# Side-Chain Replacements in a Minibinder Against the Toxin RelE

The target is the addiction module toxin RelE from Rhodobacterales.

Target sequence: MELLMQIEGYTPLGERHETDELHMWVSQGLVDFLKAERLGANRKHVDKVVLTLGNLRRNGFRDLSNSTLFVPEGRFPAGRPGMADMAVYAAKSYQLRVYGGIVRIRGQSVFLCPEGTVKKQNKADQAQLKRVAKILGEYHER

Starting binder sequence: MSERVKEFIEFLKTNADDKEAIAEKAKEYSKEEALEALKQVFDEGMDFIFKHASAEDMEKGFDLLENITEGIEEALKQ

Predicted complex (target, then binder):
């Protein structure tokens, strides 16, 4: 089944097969961030994070529930009246994080990834997580 | 970018699975030329992976980029 979908500022992550559980879309800013990080010390960590995202697209959450490479970061306000909080997840390797979450777009489950970061402190950046949740809420269809 | 670097980029794309051939060929280039080629191959390879790779092909794609990196790094040790 082919989804006729365009999400401004986002691109599909790779080529989706019809047997994949999810659609996976990444922002252009995230693509640029990962390319930059792959030029340096995070080279192998970028590869691990992208492969985790590919696995998530293929298998959904079922193979990742016990993984240290993919973790829930919490639920945060969607920023829209009447909408439930958005769950934010991280695909991670060492200090590298890619944040995203599930949204419904035209009846399809899409894992949307707005941002990534290199975690320089012990605690996840709560402002960033809240920002990601608001972005997810902007795209999520009720 | 020079024609020499363009030729090296095409060699890298054609021989991405052969780390030893890459290491030997890289000796024909300056450090600056090799690093310029590597940066361009990474940019193009990442774009290809992000746009076209299936989940299975992503791992293969990253493995090829790693072979290129390792071949060039081996040549630069000398």
């Amino acid at each position: 089944m082919e989804l006729l979908m365009q999400i401004e500022g986002y691109t599909p992550l790779g080529e989706r097969h019809e047997t994949d559980e999810l659609h996976m879309w990444v922002s252009q800013g995230l693509v640029d961030f990962l390319k930059a990080e792959r030029l340096g010390a995070n080279r192998k960590h970028v590869d691990k994070v992208v492969l985790t995202l590919g696995n998530l697209r293929r298998n959904g959450f079922r193979d990742l529930s016990n993984s240290t490479l993919f973790v829930p970061e919490g639920r945060f306000p969607a920023g829209r009246p009447g909408m439930a909080d958005m769950a934010v997840y991280a695909a991670k390797s060492y200090q590298l994080r890619v944040y995203g979450g599930i949204v419904r777009i035209r009846g399809q489950s899409v894992f949307l990834c707005p941002e990534g970061t290199v975690k320089k402190q012990n605690k996840a950046d709560q402002a960033q997580l809240k920002r990601v949740a608001k972005i997810l809420g902007e795209y999520h269809e009720r | 970018m020079s024609e020499r670097v363009k030729e090296f980029i095409e060699f890298l794309k054609t021989n991405a699975d052969d780390k030893e051939a890459i290491a030997e060929k890289a000796k024909e280039y300056s450090k600056e030329e090799a690093l310029e080629a590597l940066k361009q191959v990474f940019d193009e390879g990442m774009d290809f992976i992000f746009k076209h790779a299936s989940a299975e092909d992503m791992e293969k794609g990253f493995d090829l980029l790693e072979n290129i990196t390792e071949g060039i790094e081996e040549a630069l040790k000398q």

All structures and outcomes described here are computed rather than measured, and real binding may differ.

## Helix 3 and its neighbors on helix 4

The first variant carries p.Phe42Val in binder helix 3, where phenylalanine rests against target Leu39. The predicted consequence is greatly strengthened binding. Valine touches both Leu39 and Arg38 of the target. Binder Met46 also reaches target Leu34, and binder Glu66 gains a salt bridge to target Arg38 and packing against Arg43, while binder Phe62 and Leu65 give up packing on target Leu51 and Arg38, respectively. The smaller side chain probably lets the helices settle closer. This variant becomes the current lead.

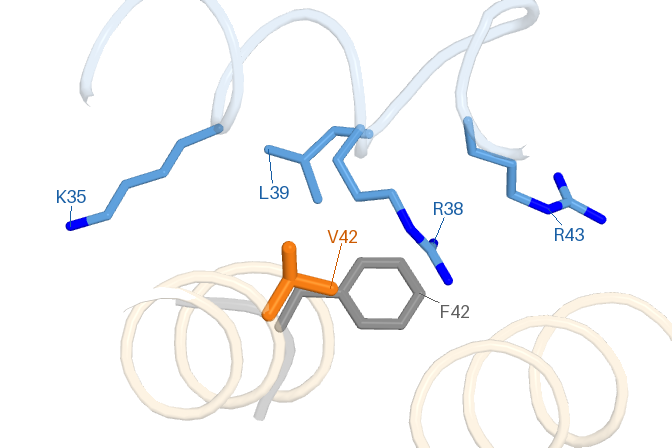
The replacement p.Phe42Val near target Lys35, Arg38, Leu39 and Arg43, with the old side chain in gray, the new one in orange and target residues in blue. Dashes in these pictures mark polar contacts in a single prediction; the discussion ignores those that don't recur across predictions.

The replacement p.Asp43Ser removes a helix 3 carboxylate that lies against target Lys35 and forms a salt bridge with it. Evaluated computationally, it neither helps nor hurts appreciably, and the lead stands. Serine keeps the packing and hydrogen-bonds to the lysine. A neutral partner may suffice because binder Asp47 also pairs with Lys35.

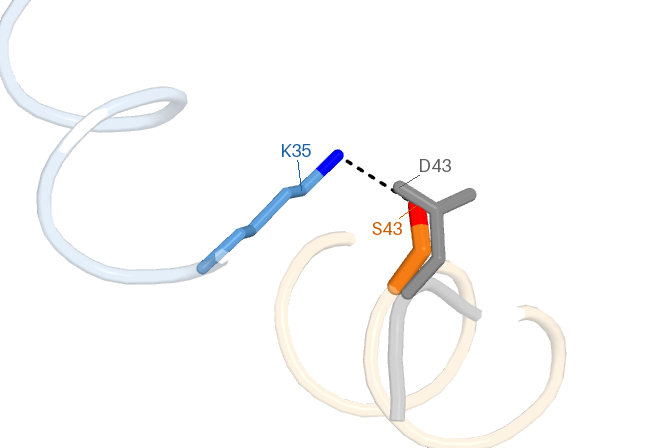
The replacement p.Asp43Ser beside target Lys35.

The next variant combines p.Lys39Ala in helix 3 with p.Phe62Ala and p.Leu65Trp in helix 4. In the lead, Lys39 contacts target Leu39, Phe62 covers target Asp47 and Val50, and Leu65 grazes target Arg38. The predicted call is a large loss, and the variant is discarded. No reliable binding arrangement emerges. Removing the aromatic ring may leave a cavity and tryptophan may crowd its neighbors, but the effects cannot be separated.

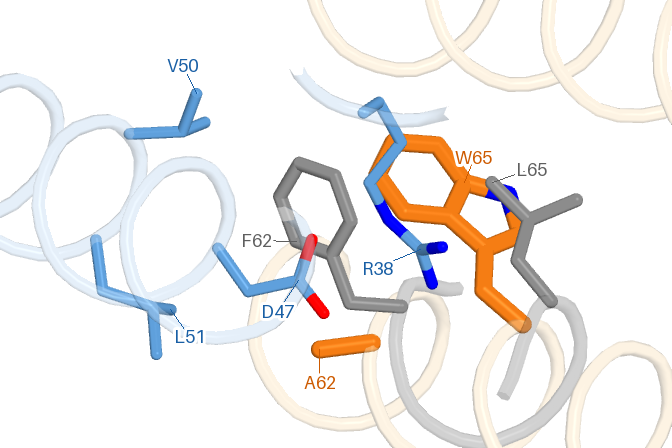
The replacements p.Phe62Ala and p.Leu65Trp near target Arg38, Asp47, Val50 and Leu51.

With p.Asp43Arg, the binder aspartate paired with target Lys35 changes sign. Modeled binding is impaired, so the lead is kept. Arginine still lies against the lysine but forms no salt bridge, and renewed contact between binder Phe62 and target Leu51 does not compensate. Since serine is tolerated, the likely cause is repulsion between positive charges rather than the missing bridge alone.

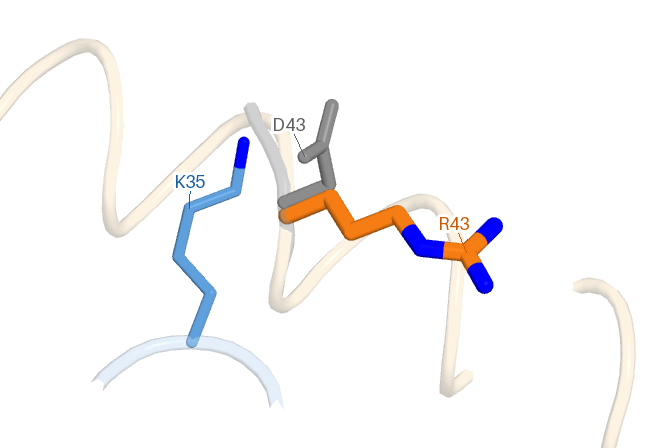
The replacement p.Asp43Arg beside target Lys35.

## Helix 4 and the end of helix 3

Three helix 4 replacements come together in p.Glu59Asp, p.Leu65Ala and p.Glu66Gln. Glu59 leans on target Leu51, Leu65 skims target Arg38, and Glu66 bridges target Arg38 and Arg43 while sitting near the like-charged target Asp47. The modeled combination appears to impair binding severely and is dropped. It cannot be placed on the target with confidence. Neutralizing a carboxylate that serves two arginines is a plausible cause, although either shortened side chain could contribute.

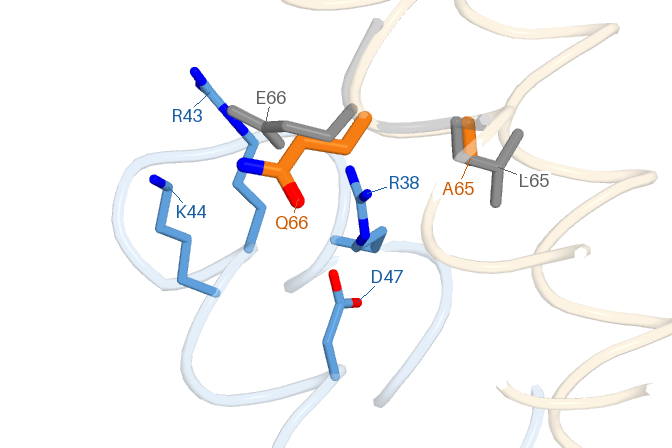
The replacements p.Glu66Gln and p.Leu65Ala, laid onto the earlier design's pose, near target Arg38, Arg43, Lys44 and Asp47.

On its own, p.Glu59Phe exchanges the glutamate lying against target Leu51 for an aromatic ring. The expected consequence is much weaker binding, and the lead stays. The binder adopts a different pose, with Phe59 against the target loop at Leu13, Gly14 and Glu15. The ring may favor a competing arrangement, so a hydrophobic neighbor does not guarantee that a larger hydrophobe will suit.

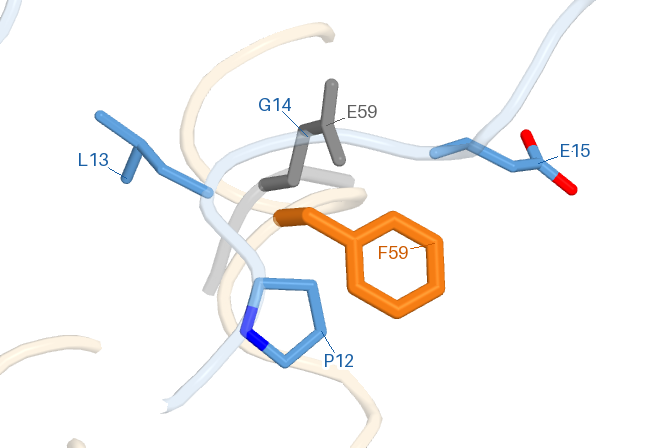
The replacement p.Glu59Phe, with the old binder laid onto the new pose, near target Pro12, Leu13, Gly14 and Glu15.

Another variant joins p.Phe50Val in helix 3 to p.Leu65Ile and p.Glu73Asp in helix 4. Phe50 occupies a hydrophobic pocket of target Leu13, Val31, Leu34 and Val50, and its backbone hydrogen-bonds to target Gly14. Leu65 brushes target Arg38, and Glu73 pairs with target Arg43. In the prediction, this set hurts binding and is not retained. Valine keeps the backbone bond but loses all the pocket packing, whereas Ile65 contacts Arg38 and Asp73 preserves the salt bridge. The emptied pocket is the likeliest cause, though it is not isolated here.

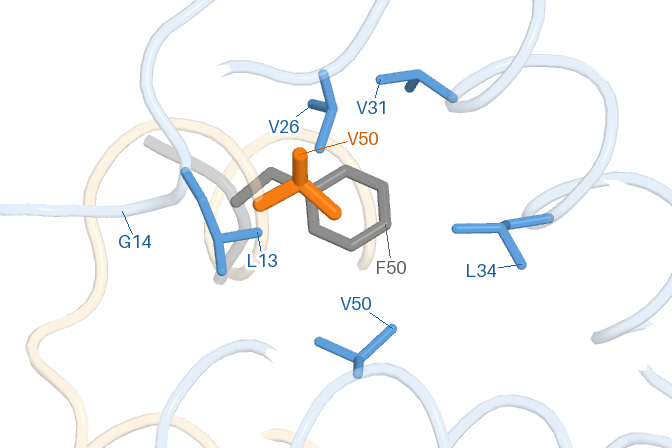
The replacement p.Phe50Val among target Leu13, Gly14, Val26, Val31, Leu34 and Val50.

The replacement p.Phe50Tyr adds a hydroxyl to the ring in that same pocket. The computed call is a large loss, so phenylalanine remains. Tyrosine retains the pocket contacts and the bond to target Gly14, so contacts alone do not explain the result. Burying a hydroxyl among nonpolar side chains without a hydrogen-bond partner may be costly.

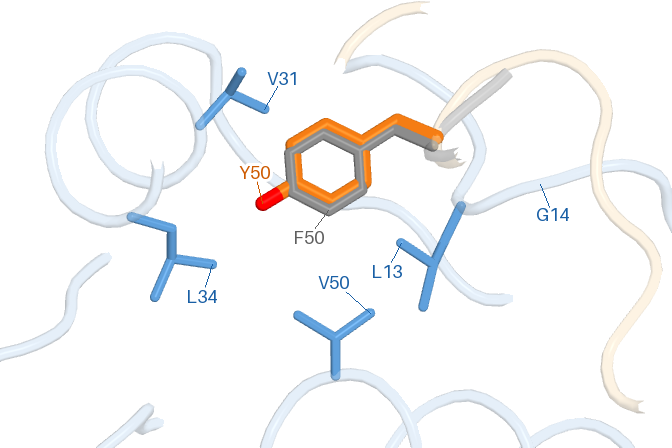
The replacement p.Phe50Tyr among target Leu13, Gly14, Val31, Leu34 and Val50.

## The connecting loop and its flanking helices

In the binder loop between helices 3 and 4, p.His52Leu replaces a histidine that only just reaches target Gly14 and Glu15. Predicted binding is improved, and this variant becomes the current lead. The backbones of binder Leu52 and Ala53 now hydrogen-bond to target Arg57. Ala53 gives up its backbone bond to target Glu15, and binder Ala55 and Glu56 lose their contacts with target Arg58. The benefit seems to come from repositioning the loop rather than from leucine packing.

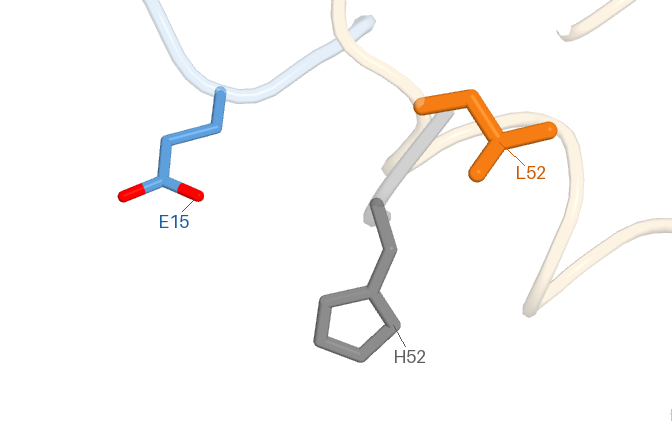
The replacement p.His52Leu near target Glu15.

The set p.Lys39Arg, p.Ala55His and p.Leu65Phe enlarges three binder side chains. Lys39 meets target Leu39, Ala55 at the start of helix 4 grazes target Leu51 and Asn55, and Leu65 lies at the edge of target Arg38. As modeled, the set appears to impair binding greatly and is rejected. The new residues contact target Leu39, Leu51 and Arg38, respectively, and binder Glu56 regains its salt bridge to target Arg58. However, binder Met46 and Glu66 lose packing on target Arg38 and Arg43. The added bulk may disturb the fit around these arginines.

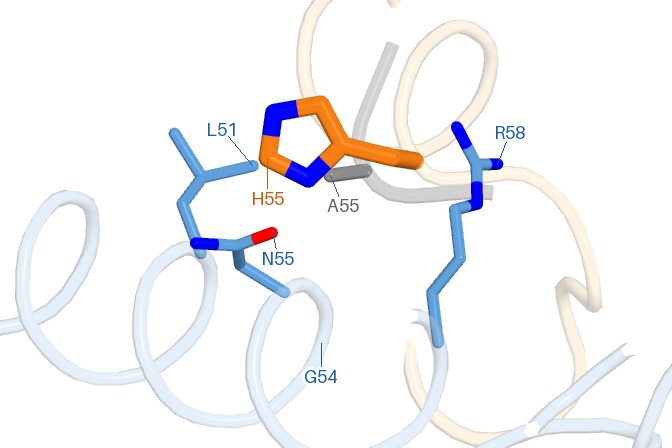
The replacement p.Ala55His near target Leu51, Gly54, Asn55 and Arg58.

Along helix 4, p.Ala55Arg, p.Phe62Tyr and p.Glu73Lys alter the alanine near target Leu51, the ring over target Asp47 and Val50, and the glutamate paired with target Arg43. The predicted consequence is sharply weakened binding, and the lead holds. Arg55 contacts Leu51, Tyr62 keeps the ring's partners, and binder Met58 gains packing on target Val50 and Leu51. Lys73, however, puts a positive charge beside Arg43. That repulsion probably contributes, although the other replacements may share the cost.

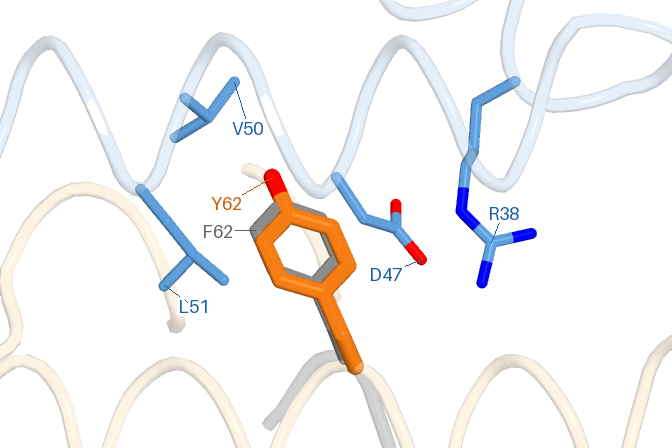
The replacement p.Phe62Tyr near target Arg38, Asp47, Val50 and Leu51.

The replacement p.Asp43Ser recurs, now in the lead containing Leu52, where the aspartate still pairs with target Lys35. It is again predicted to make little difference and is not adopted. A hydrogen bond once more stands in for the salt bridge, suggesting that this charge is dispensable in either background.

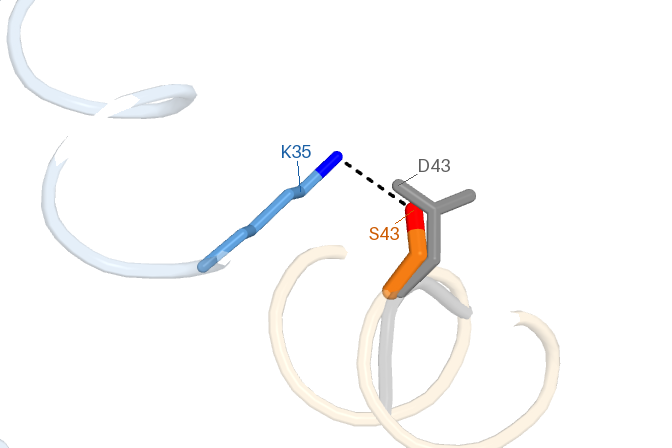
The replacement p.Asp43Ser next to target Lys35.

The following variant carries p.Ala53Ser in the loop with p.Ala55Glu and p.Met58Val in helix 4. Ala53 touches target His17 and bonds through its backbone to target Arg57, Ala55 skims target Leu51 and Asn55, and Met58 rests on target Leu13. The modeled call is a gain, and all three enter the current lead. Ser53 contacts target Glu15, hydrogen-bonds to His17 and makes backbone bonds to both Arg57 and Arg58, while binder Leu52 releases Arg57. Val58 packs on Leu51 instead of Leu13, and Glu55 only brushes Leu51 and Arg58. The loop and helix may seat better together, but no single replacement can be credited.

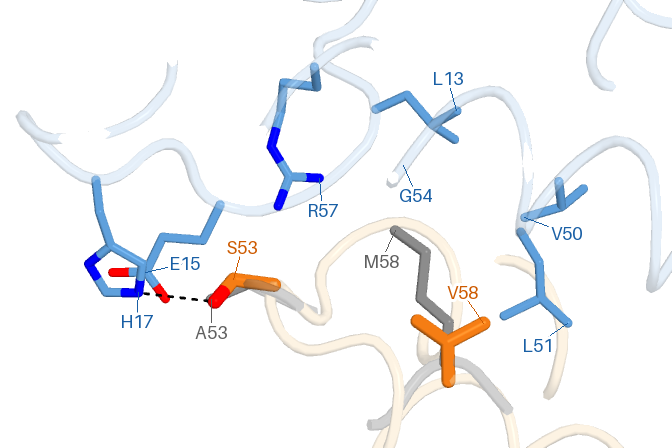
The replacements p.Ala53Ser and p.Met58Val near target Leu13, Glu15, His17, Val50, Leu51, Gly54 and Arg57.

The reversion p.Ser53Ala removes the hydroxyl from the loop residue bonded to target His17. Expected binding is essentially preserved, and the lead keeps serine. Alanine loses that bond but retains the Glu15 contact and the backbone bonds to target Arg57 and Arg58. The preceding gain therefore probably owes more to Glu55, Val58 or both.

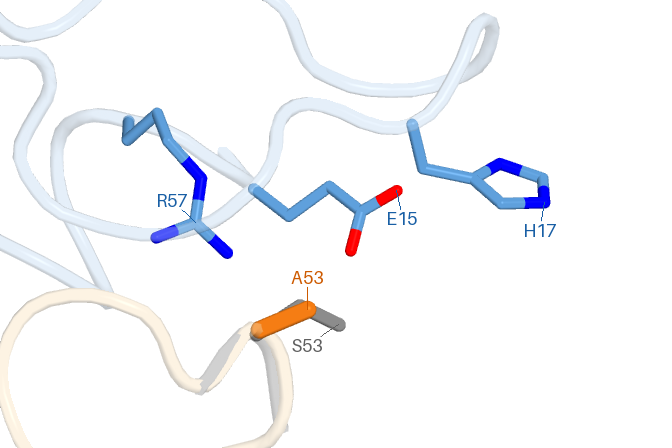
The replacement p.Ser53Ala near target Glu15, His17 and Arg57.

Next come p.Lys51Arg, p.Leu52Ile and p.Phe62Tyr. Lys51, at the end of helix 3, shares a backbone hydrogen bond with target Glu15, and Leu52 lightly touches target Gly14, Glu15 and Arg57. Phe62 covers target Asp47 and Val50 and has a backbone bond to target Arg38. The modeled variant appears to impair binding and is set aside. Arg51 keeps its bond, Ile52 remains peripheral, and binder Glu55 gains a salt bridge to target Arg58. Tyr62 adds packing on Arg38 but loses the bond to it. These contacts give no clear explanation, although both variants containing Tyr62 fare poorly.

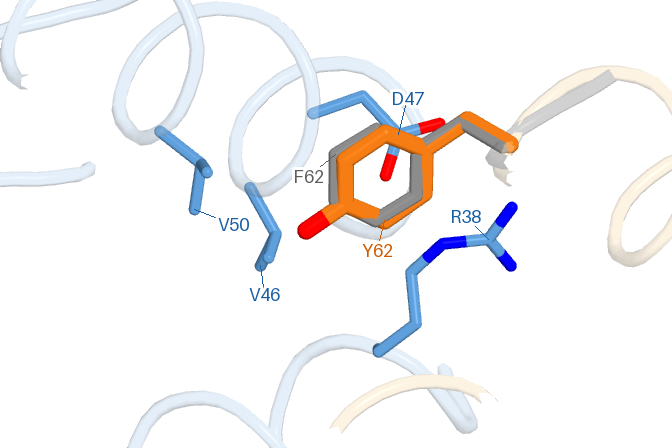
The replacement p.Phe62Tyr near target Arg38, Val46, Asp47 and Val50.

## Helix 3 and the adjoining loop

A further variant combines p.Met46Trp, p.Lys51Asn and p.Ser54Glu. Met46 nestles among target Leu34, Lys35 and Arg38, Lys51 makes its backbone bond to target Glu15, and Ser54 just reaches target Arg58. The computed consequence is greatly weakened binding, leaving the lead unchanged. No dependable pose is found. A rigid indole may not fit where flexible methionine does, though the other two replacements cannot be excluded.

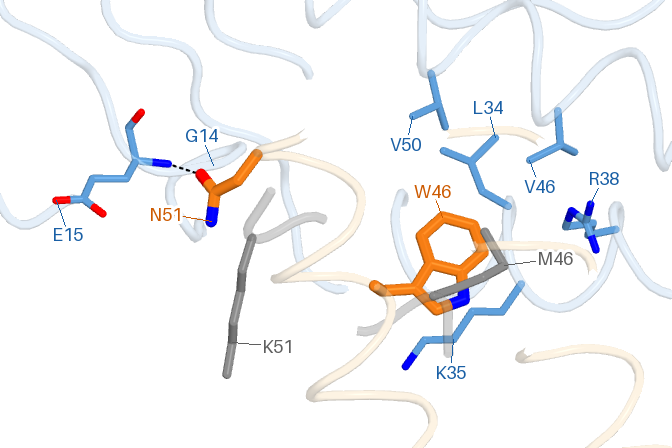
The replacements p.Met46Trp and p.Lys51Asn near target Gly14, Glu15, Leu34, Lys35, Arg38, Val46 and Val50.

The replacements p.Asp43Tyr, p.Ser53His and p.Glu55Tyr introduce rings in place of the partner of target Lys35, the serine bonded to target His17, and the glutamate near target Leu51 and Arg58. In the model they neither help nor hurt overall, and they are not kept. Tyr43 contacts target Lys35 and Leu39, and Tyr55 contacts target Leu51 and Asn55. His53 packs on target Glu15, His17 and Arg58, hydrogen-bonds to target Asp20 and retains both backbone bonds. The salt bridge at binder position 43 disappears, as does binder Glu59's contact with Leu51. Gains and losses may cancel, or these positions may simply be permissive.

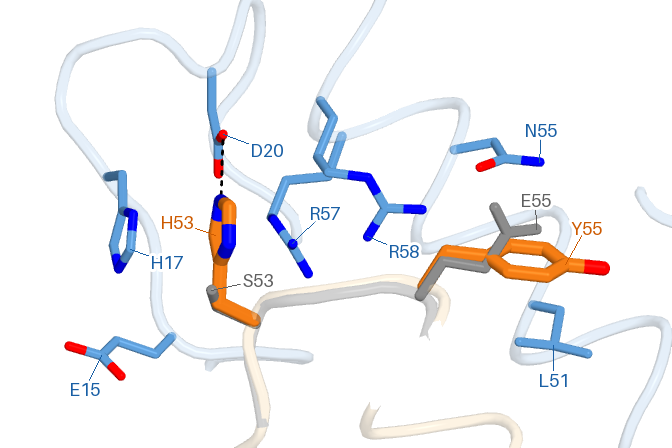
The replacements p.Ser53His and p.Glu55Tyr near target Glu15, His17, Asp20, Leu51, Asn55, Arg57 and Arg58.

With p.Leu52Gln, a polar side chain replaces the loop leucine that grazes target Gly14, Glu15 and Arg57. The predicted call is no appreciable change, so leucine stays. Glutamine makes the same faint contacts, supporting the inference that leucine's earlier advantage over histidine is not hydrophobic packing.

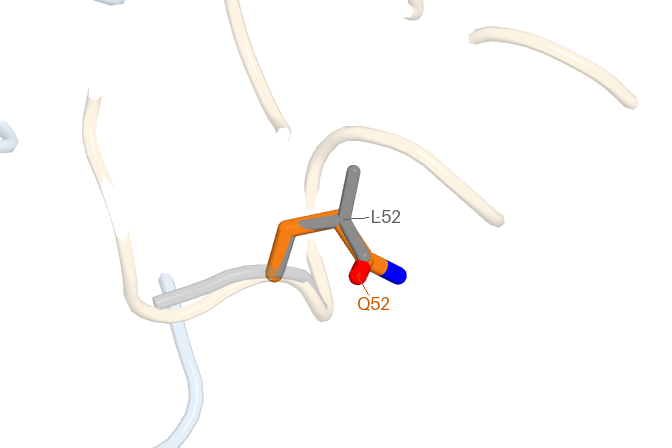
The replacement p.Leu52Gln, with no target residue close enough to be drawn.

The replacement p.Phe50Gln puts an amide in place of the ring enclosed by target Leu13, Val31, Leu34 and Val50. Modeled binding is impaired, and the lead is retained. Glutamine keeps the Leu13 contact and the backbone bond to target Gly14, and adds a hydrogen bond to the backbone of target Pro12, but loses the other pocket contacts. The polar bond apparently cannot repay the lost nonpolar burial.

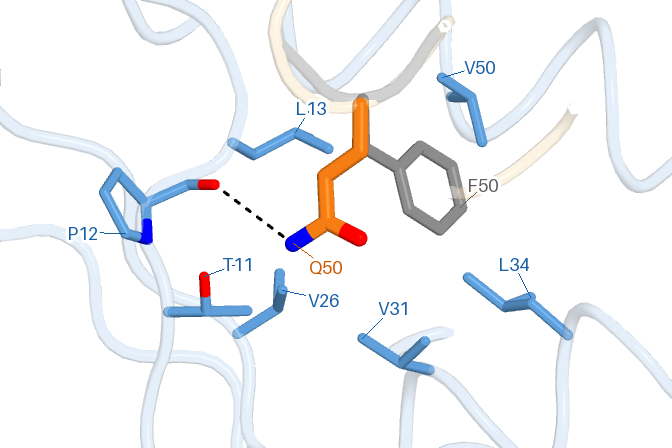
The replacement p.Phe50Gln among target Thr11, Pro12, Leu13, Val26, Val31, Leu34 and Val50.

## What the target wants from a binder

The best design carries p.Phe42Val, p.His52Leu, p.Ala53Ser, p.Ala55Glu and p.Met58Val. It is predicted to bind far better than the starting design, with a confidently modeled interface.

Final binder sequence: MSERVKEFIEFLKTNADDKEAIAEKAKEYSKEEALEALKQVVDEGMDFIFKLSSEEDVEKGFDLLENITEGIEEALKQ

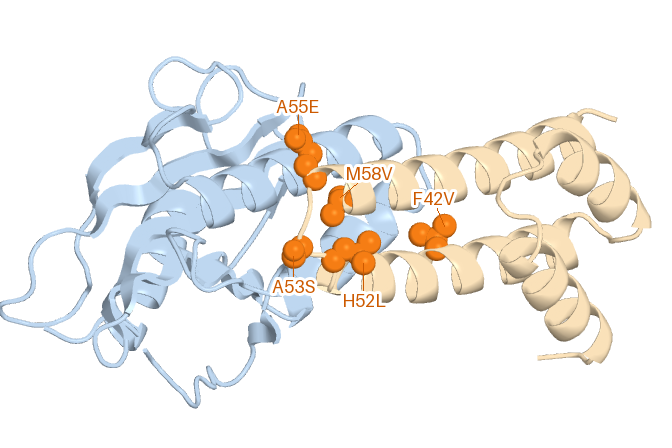
The whole final complex, with the target in pale blue, the binder in pale orange and side chains that differ from the start as orange spheres.

The predictions favor a closely fitted nonpolar core. Binder position 50 prefers phenylalanine in the pocket of target Leu13, Val31, Leu34 and Val50, and position 42 prefers compact valine to phenylalanine against target Arg38 and Leu39. Binder Met46, Val58 and Phe62 complete this surface, although the evidence for each comes only from combined replacements.

Around the core, the predictions favor acidic residues at binder positions 66 and 73, facing target Arg38 and Arg43, again on combined evidence. Binder Asp47 pairs with target Lys35 but is never varied, while position 43 accepts aspartate or serine. The loop appears to hold target Glu15, Arg57 and Arg58 mainly through backbone bonds, tolerating leucine or glutamine at 52 and serine or alanine at 53.

The predictions argue against positive charges facing target Lys35 or Arg43, smaller or polar residues at binder position 50, and phenylalanine at 59. Tryptophan at 46 and replacements at 62 or 65 appear only in variants expected to bind worse, so these also warrant caution.